Mutating a nanobody against a phosphoesterase

The target is a phosphoesterase from the FCB group: MLIGVISDTHGLLDQKVEERFAGVDLILHGGDVGGRDILERLSGSAPVCAVRGNVDAGDRECSSLPESLLITVGGAHIYMTHIFTPCRDGIVGDDAHGARVVVFGHSHQQYLEDYDDVLYFNPASAGRKRFANPRSVGIMEVADGAVKARFLSLE

The starting nanobody, numbered sequentially like the target, is: QVQLVESGGGLVQAGGSLRLSCAASGFLIMLVDVHWYRQAPGKEREWVAAILNDGDSTHYADSVKGRFTISRDNAKNTVYLQMNSLKPEDTAVYYCNVNNQVFWNLPPDYWGQGTQVTVSS

The two are predicted to dock like this:
């Protein structure tokens, strides 16, 4: 299963996203969507699961998005939530809920680390460029419980 | 846009078989709980069977247990209800229902339009 991973669009969907997500089976949006039209346009590429971010709670169109979700695809459990602190050496992180993968957003910074059999994946921001932060989305390949993930630049 | 479409209904003699299909568009049926309900004329809608997204556990109403089998084909994005040993009291409109907690564009409780099953004696 091929999964597109996107976050922090903040009401802007870059034209390149459609090309980057060509052939994906599912899209995961890690929050801070910025409007229903973002989800509608993404749904033209594949079915979309989305969580609520900071800016979505006050948005009439996106306030009904769940705060988190847990799904199983390709034999892997995937937990998605907007704000998440990964576990790593010397850091006690948030609960991964038994997931193989945690997808998150919020920081607008790329994060891809495997720690103690949990893959932590923040695709960064796909929205308007802010400061020096890179703009990107992610691709995740899931088969037989195995997961591979990578960034795709929007620059 | 999302759709949930039942098919496979029809007229069949008692003791016969039918297979109903519930085909999804715009969402992945493997990520939602799927139920079959039925409603006979002048009666309340009653639950028939379910397949859950918890590892595909299946559940049946006592009235259909041993005669009906629910299954899922993820490649076709479709849930089936195999109905064997049909009886006249199985005559109803059969509805597919999904319970959604993951897709943005689907309400928590979403219904198909129904398919008519008529079992003659």
């Amino acid at each position: 299963m091929l999964i597109g991973v996107i976050s922090d669009t903040h009401g802007l969907l870059d034209q390149k996203v459609e090309e980057r997500f060509a052939g994906v089976d599912l899209i995961l949006h890690g929050g801070d969507v910025g409007g229903r039209d973002i989800l509608e346009r993404l749904s033209g590429s594949a079915p979309v699961c989305a969580v609520r971010g900071n800016v979505d709670a006050g948005d009439r169109e996106c306030s009904s998005l769940p705060e988190s979700l847990l799904i199983t695809v390709g034999g892997a459990h995937i937990y998605m939530t907007h704000i998440f602190t990964p576990c790593r050496d010397g850091i006690v992180g948030d609960d991964a809920h038994g997931a193989r993968v945690v997808v998150f957003g919020h920081s607008h910074q790329q994060y891809l680390e495997d720690y103690d059999d949990v893959l932590y994946f923040n695709p960064a921001s796909a929205g308007r460029k802010r400061f020096a932060n890179p703009r990107s989305v992610g691709i995740m390949e899931v088969a037989d419980g195995a997961v591979k993930a990578r960034f795709l630049s929007l620059e | 846009q999302v759709q949930l479409v039942e098919s496979g209904g029809g007229l069949v003699q008692a003791g016969g078989s039918l297979r109903l299909s519930c085909a999804a568009s715009g969402f992945l049926i493997m990520l939602v709980d799927v139920h079959w309900y039925r409603q006979a004329p002048g009666k309340e809608r009653e639950w028939v069977a379910a397949i859950l997204n918890d590892g595909d556990s299946t559940h049946y109403a006592d009235s259909v247990k041993g005669r009906f089998t629910i299954s899922r084909d993820n490649a076709k994005n479709t849930v089936y209800l195999q109905m064997n040993s049909l009886k006249p009291e199985d005559t109803a409109v059969y509805y597919c229902n999904v319970n959604n907690q993951v897709f943005w564009n689907l309400p928590p409780d979403y219904w198909g339009q129904g398919t008519q099953v008529t079992v003659s004696s």

All structures and outcomes here are computer predictions, with no binding measured in the lab.

Mutant 1 has proline in place of Leu28, a CDR1 residue that rests against the target's Leu26 and Pro47. With this mutation, the complex is predicted to form far less readily than with the starting design, our current lead. No reliable binding arrangement emerges. Proline may lack leucine's reach or bend the loop unfavorably.

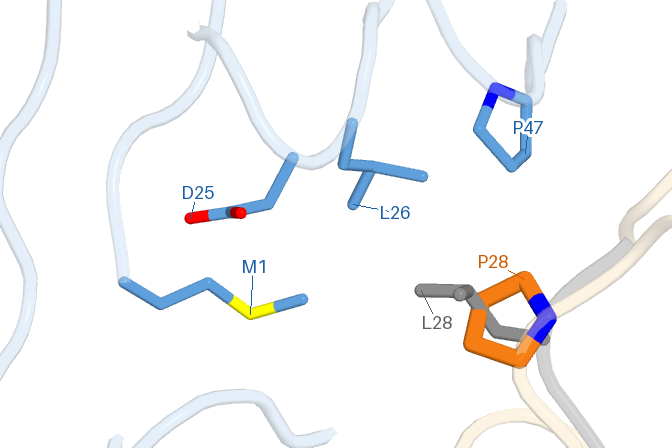
Proline in place of Leu28 near the target's Leu26 and Pro47, with the old side chain gray, the new one orange and target residues blue. These views use one predicted model apiece and draw its polar contacts as dashes; the discussion ignores those that don't recur across predictions.

Mutant 2 has glutamate in place of Asn105, a CDR3 residue that only grazes the target's Ser43. In the model, this neither helps nor hurts binding, so the lead stays. Glutamate also just brushes Ser43, while the nanobody's Leu31 loses contact with the target's Leu26. Position 105 seems peripheral enough to tolerate a charge.

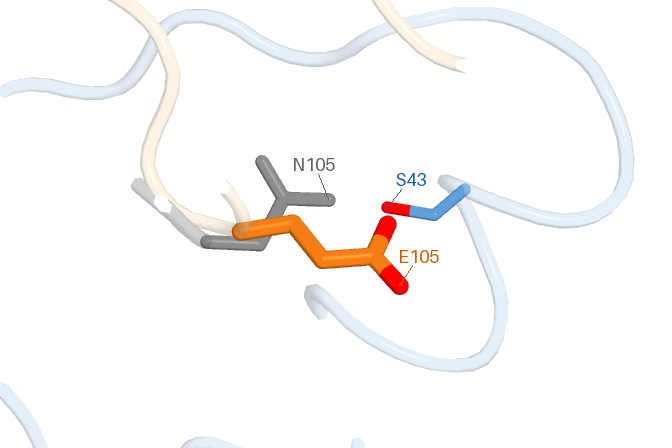
Glutamate in place of Asn105, with the target's Ser43.

Mutant 3 has valine in place of Trp104, the CDR3 residue that lies against the target's Arg36, Leu39, Glu40 and Val48 and hydrogen-bonds to Ser43. This variant is predicted to engage the target about as strongly as the current lead, and is not kept. Valine touches the target's Leu39, Val48 and Ala50, and its backbone hydrogen-bonds to Arg36 and the backbone of Val48. The nanobody's Asn105 now bonds to Ser43, and Leu28 reaches Met1. These gains may offset the missing ring.

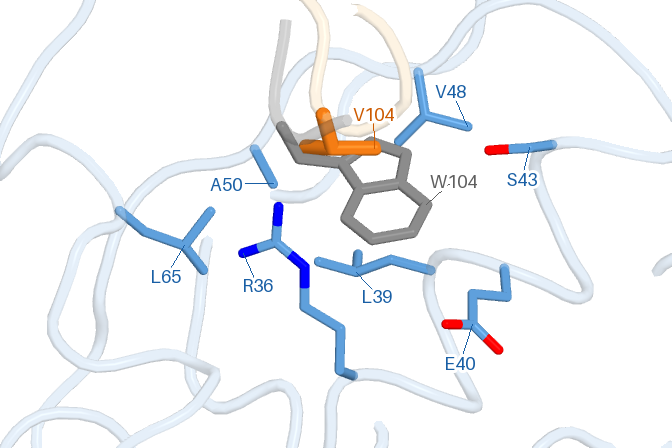
Valine in place of Trp104, with the target's Arg36, Leu39, Ser43, Val48 and Ala50.

Mutant 4 has arginine in place of Trp104, whose ring sits between the target's Arg36-to-Ser43 helix and Val48. The modelled complex forms much less readily, and no dependable structure results. A positive charge probably suits neither the greasy Leu39 and Val48 nor the like-charged Arg36.

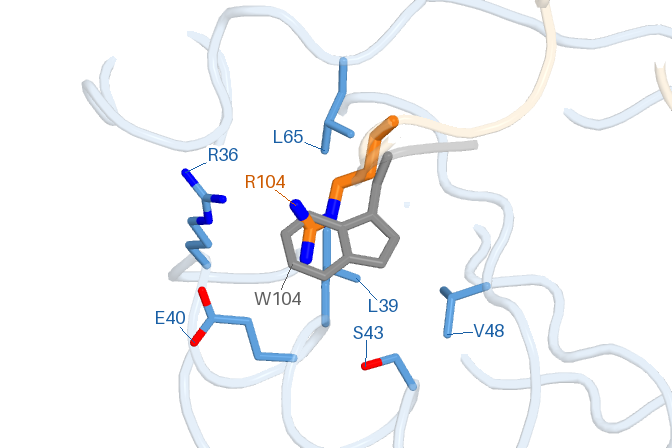
Arginine in place of Trp104, with the target's Arg36, Leu39, Glu40 and Val48.

Mutant 5 has tryptophan in place of Leu28, the neighbor of the target's Leu26 and Pro47. This badly hurts predicted binding, leaving the nanobody's placement uncertain. Both side chains are hydrophobic, so the trouble is likely the bulk and shape of the double ring.

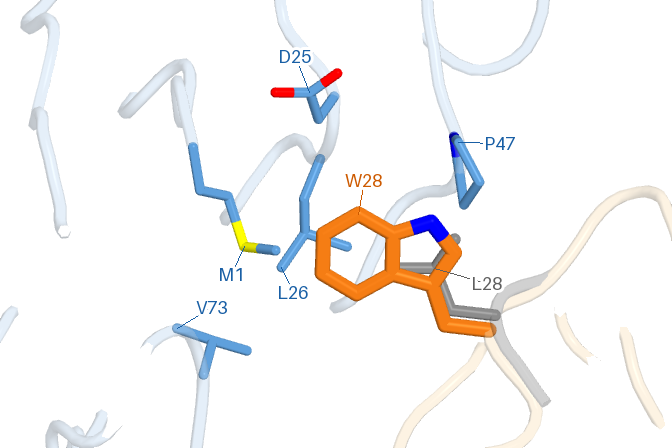
Tryptophan in place of Leu28, with the target's Met1, Leu26 and Pro47.

Mutant 6 has tyrosine in place of Leu31, which in CDR1 contacts the target's Leu26, Ile71 and Val73. The variant is expected to engage the target far more weakly than the current lead. The model cannot settle on a complex, perhaps because a rigid ring finds no room against these strands.

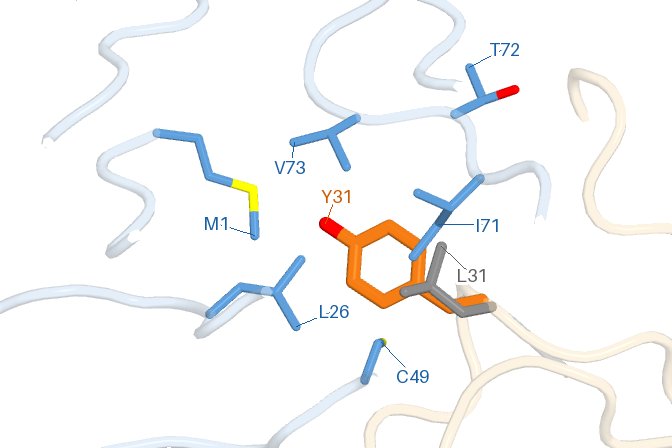
Tyrosine in place of Leu31, with the target's Leu26, Ile71 and Val73.

Mutant 7 has serine in place of Phe103, a CDR3 residue covering the target's Pro47 and Cys49. Complex formation is predicted to become much less favorable, with no trustworthy arrangement found. Small, polar serine presumably cannot replace the ring's broad nonpolar contact.

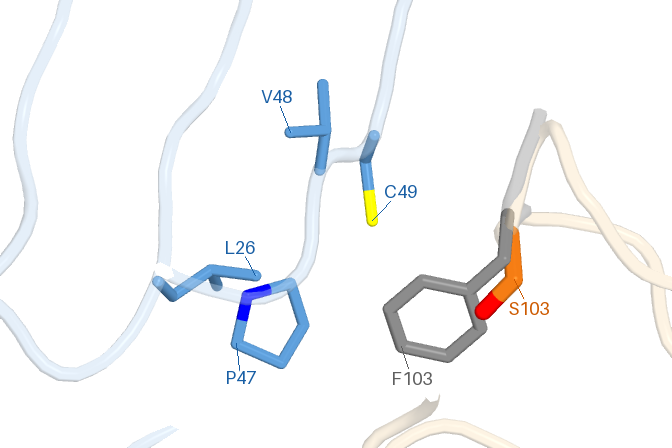
Serine in place of Phe103, with the target's Pro47 and Cys49.

Mutant 8 has glutamate in place of Leu31, which faces the target's Leu26, Ile71 and Val73. Computed binding suffers heavily, and the nanobody finds no convincing position. Pressing a charge against these hydrophobic residues would likely strip away its water without offering a partner.

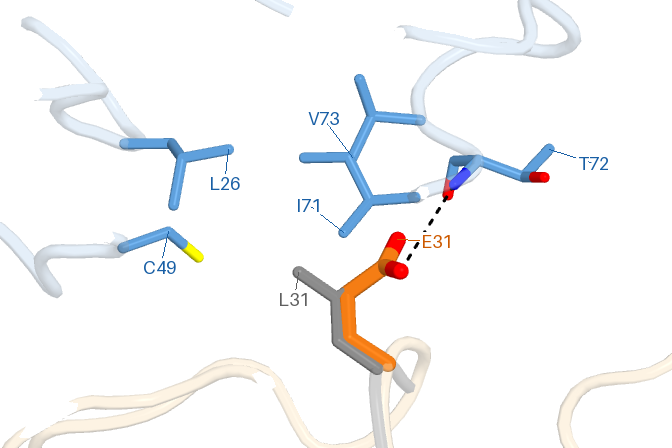
Glutamate in place of Leu31, with the target's Leu26, Ile71 and Val73.

Mutant 9 has methionine in place of Trp104, the residue touching the target's Leu39 and Val48 and bonding to Ser43. This variant is predicted to engage far less strongly than the current lead, and yields no reliable complex. Hydrophobicity alone seems insufficient: a flexible chain may reproduce neither tryptophan's broad face nor valine's compact fit.

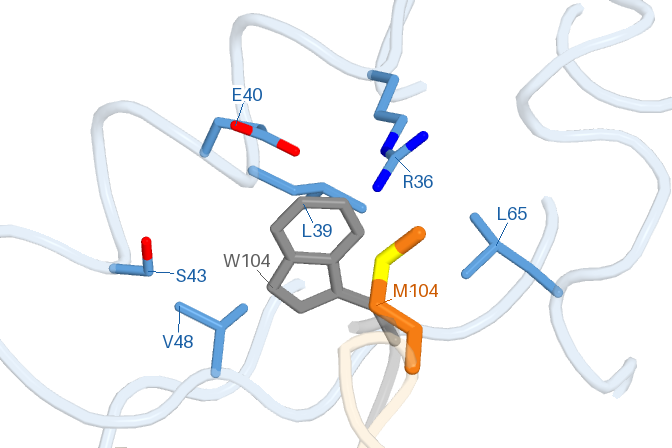
Methionine in place of Trp104, with the target's Leu39, Ser43 and Val48.

Mutant 10 has leucine in place of Trp104, at the same site beside the target's Leu39 and Val48. The complex is computed to form far less readily, with no credible placement. Leucine is only one carbon larger than valine, but valine branches next to the backbone, which may favor the extended shape needed for its backbone bonds.

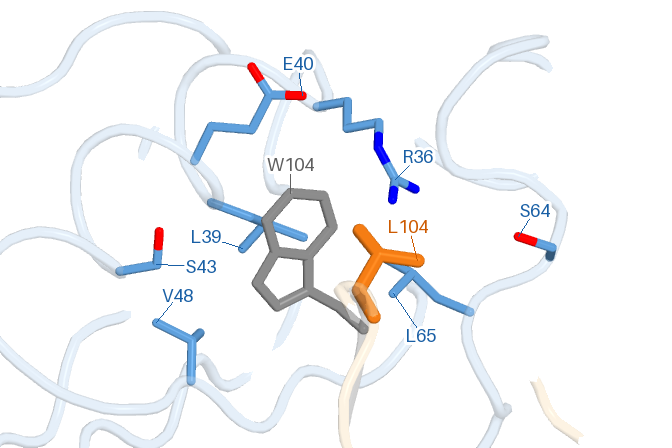
Leucine in place of Trp104, with the target's Arg36, Leu39 and Val48.

Mutant 11 has leucine in place of Phe103, the ring over the target's Pro47 and Cys49. This sharply reduces predicted binding and leaves the complex ill-defined. With serine also failing, the site appears to need a large, flat face, which aromatic rings often present to proline.

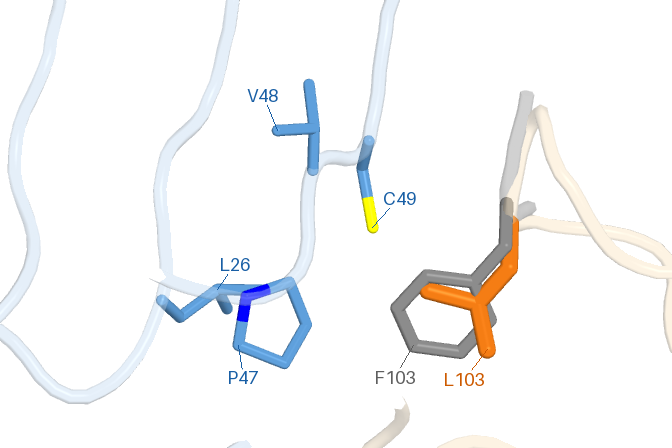
Leucine in place of Phe103, with the target's Pro47 and Cys49.

Mutant 12 has glycine in place of Leu31, removing the side chain that meets the target's Leu26, Ile71 and Val73. The variant is predicted to engage the target more strongly, and it becomes the current lead. Glycine hardly reaches Ile71, but Asn53 in CDR2 now rests on the target's Thr72 and hydrogen-bonds to its backbone. Less bulk or more flexibility may let the loops settle closer, so a residue in contact is not necessarily helping.

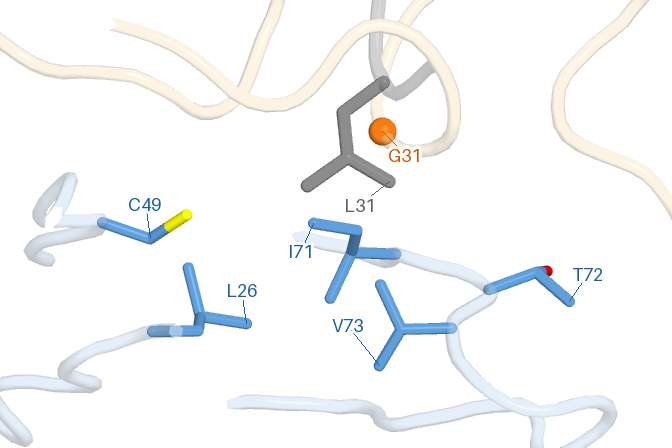
Glycine in place of Leu31, with the target's Leu26, Ile71, Thr72 and Val73.

Mutant 13 adds glutamate in place of Met30, a CDR1 residue touching the target's Met1 and Val73. This helps predicted binding, and the new lead carries both Gly31 and Glu30. Glutamate gives up Met1, keeps Val73 and hydrogen-bonds to the backbone of the target's Gly74. Its carbon stem can supply the nonpolar contact while its tip accepts the bond, a likely source of the gain.

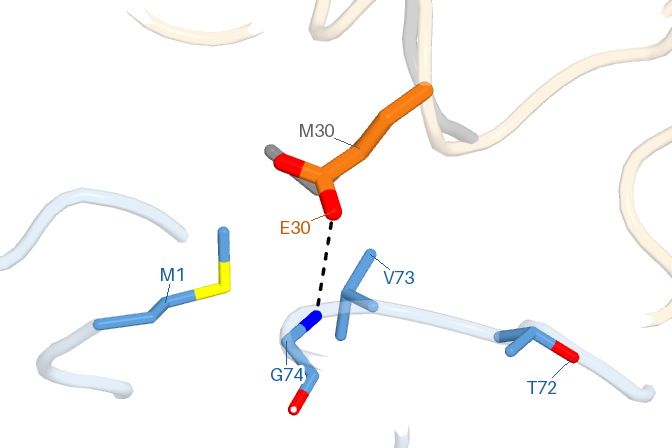
Glutamate in place of Met30, with the target's Met1, Val73 and Gly74.

Mutant 14 has tyrosine in place of Leu28, which sits on the target's Leu26 and Pro47. The complex is expected to form far less readily than with the current lead. Tyrosine shifts to the target's Met1 and Asp25, bonding to the Asp25 backbone. The nanobody's Glu30 and Asn105 gain contacts, but Asn53 loses Thr72 and Val102 loses Cys49. The ring seems to push the nanobody out of its better fit.

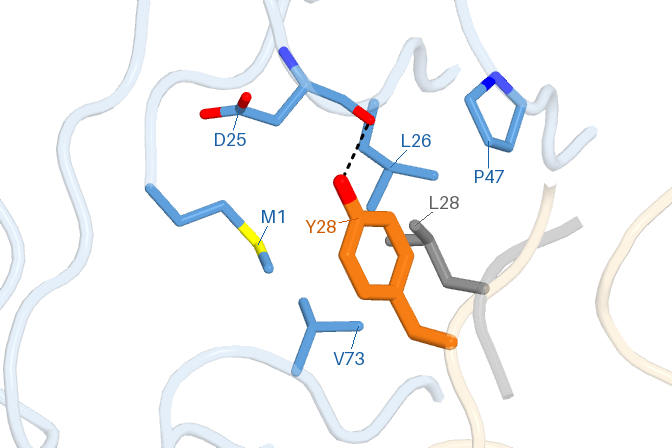
Tyrosine in place of Leu28, with the target's Met1, Asp25, Leu26 and Pro47.

Mutant 15 has tyrosine in place of Val102, a CDR3 residue nestled against the target's Cys49, Leu69 and Ile71. Modelled binding drops steeply, and the lead stays. Yet tyrosine keeps all three partners, touches Leu70 and bonds to its backbone, while the nanobody's Phe103 gains Ile71. The contacts do not explain the loss, though crowding is possible.

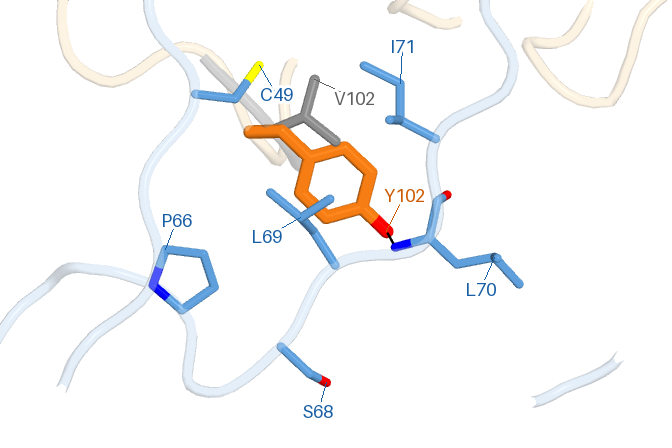
Tyrosine in place of Val102, with the target's Cys49, Leu69, Leu70 and Ile71.

Mutant 16 has lysine in place of Gln101, a CDR3 residue that only skims the target's Pro66 and Leu69. This variant is predicted to engage more strongly than the current lead and takes over, retaining Glu30 and Gly31. Lysine skims the same residues, so direct contacts do not account for the gain. Longer-range attraction to this acidic target is one possibility.

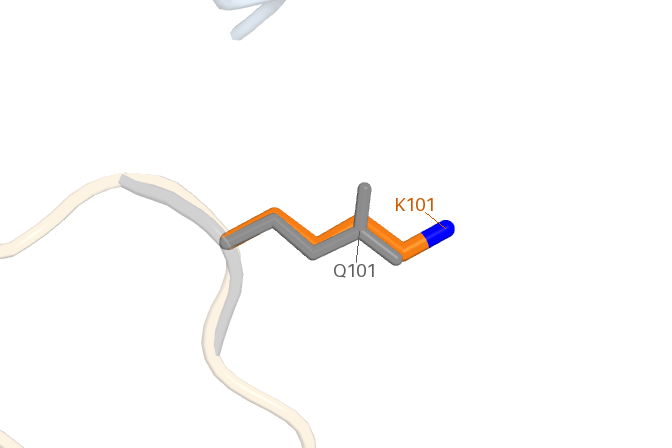
Lysine in place of Gln101, with no target residue close enough to draw.

Mutant 17 has isoleucine in place of Val102, the partner of the target's Cys49, Leu69 and Ile71. The modelled complex forms about as readily, and valine stays. Isoleucine keeps Cys49 and Ile71 but loses Leu69. The nanobody's Glu30 gains Met1, while Asn53 no longer rests on Thr72, nor Phe103 on Leu26. One extra carbon appears tolerable without adding anything overall.

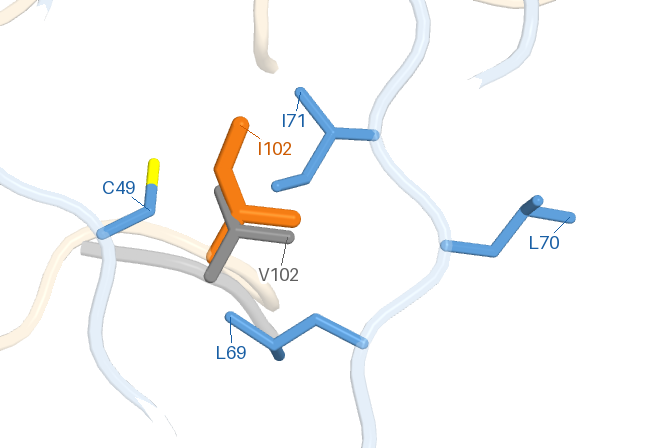
Isoleucine in place of Val102, with the target's Cys49, Leu69 and Ile71.

Mutant 18 has histidine in place of Glu30, which touches the target's Val73 and bonds to the Gly74 backbone. This hurts predicted binding and is not kept. Histidine retains Val73 but lacks the hydrogen bond, as methionine did, supporting the idea that this bond gives glutamate its advantage.

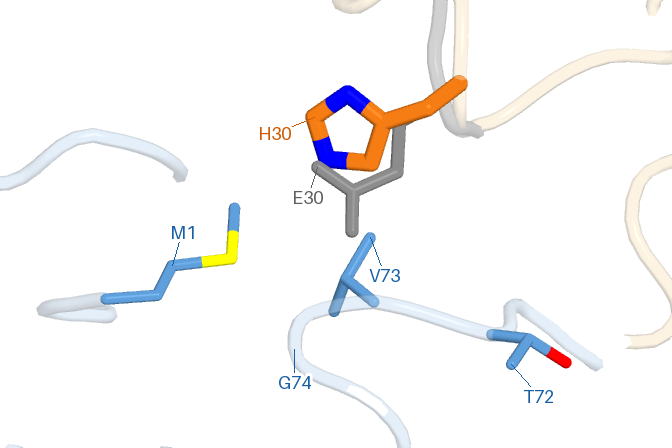
Histidine in place of Glu30, with the target's Val73 and Gly74.

The best design overall is mutant 16, combining Glu30, Gly31 and Lys101. It gives a confidently modelled interface and is predicted to bind far better than the start: QVQLVESGGGLVQAGGSLRLSCAASGFLIEGVDVHWYRQAPGKEREWVAAILNDGDSTHYADSVKGRFTISRDNAKNTVYLQMNSLKPEDTAVYYCNVNNKVFWNLPPDYWGQGTQVTVSS

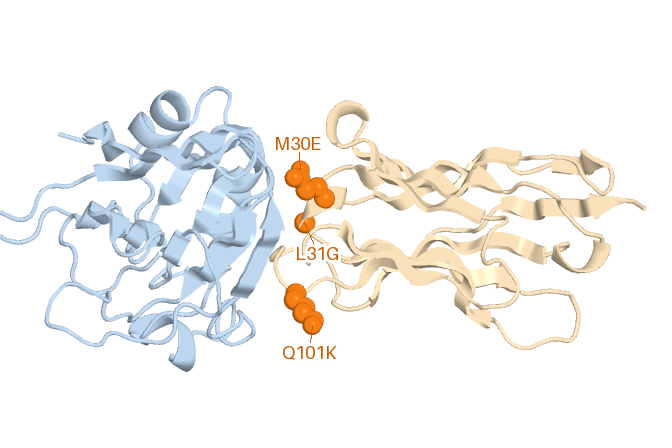
The final complex, with the target pale blue, the nanobody pale orange and the mutated side chains as orange spheres.

For this target, the predictions favor closely fitted nonpolar side chains at four nanobody positions. These are leucine at 28 against the target's Met1, Leu26 and Pro47; valine or isoleucine at 102 against Cys49 and Ile71; phenylalanine at 103 over Leu26, Pro47 and Cys49; and tryptophan at 104 between the helix and Val48, where valine did about as well in the starting design.

They also favor hydrogen bonds to the target's backbone, from the nanobody's Glu30 to Gly74 and from Asn53 to Thr72, the latter appearing with glycine at 31. Lysine is preferred at 101 for unclear reasons, and 105 tolerates glutamate.

The changes they disfavor are proline or aromatic rings at 28, histidine at 30, tyrosine or glutamate at 31, tyrosine at 102, serine or leucine at 103, and arginine, methionine or leucine at 104. In these models, side-chain shape seems to matter more than extra bulk or extra contacts.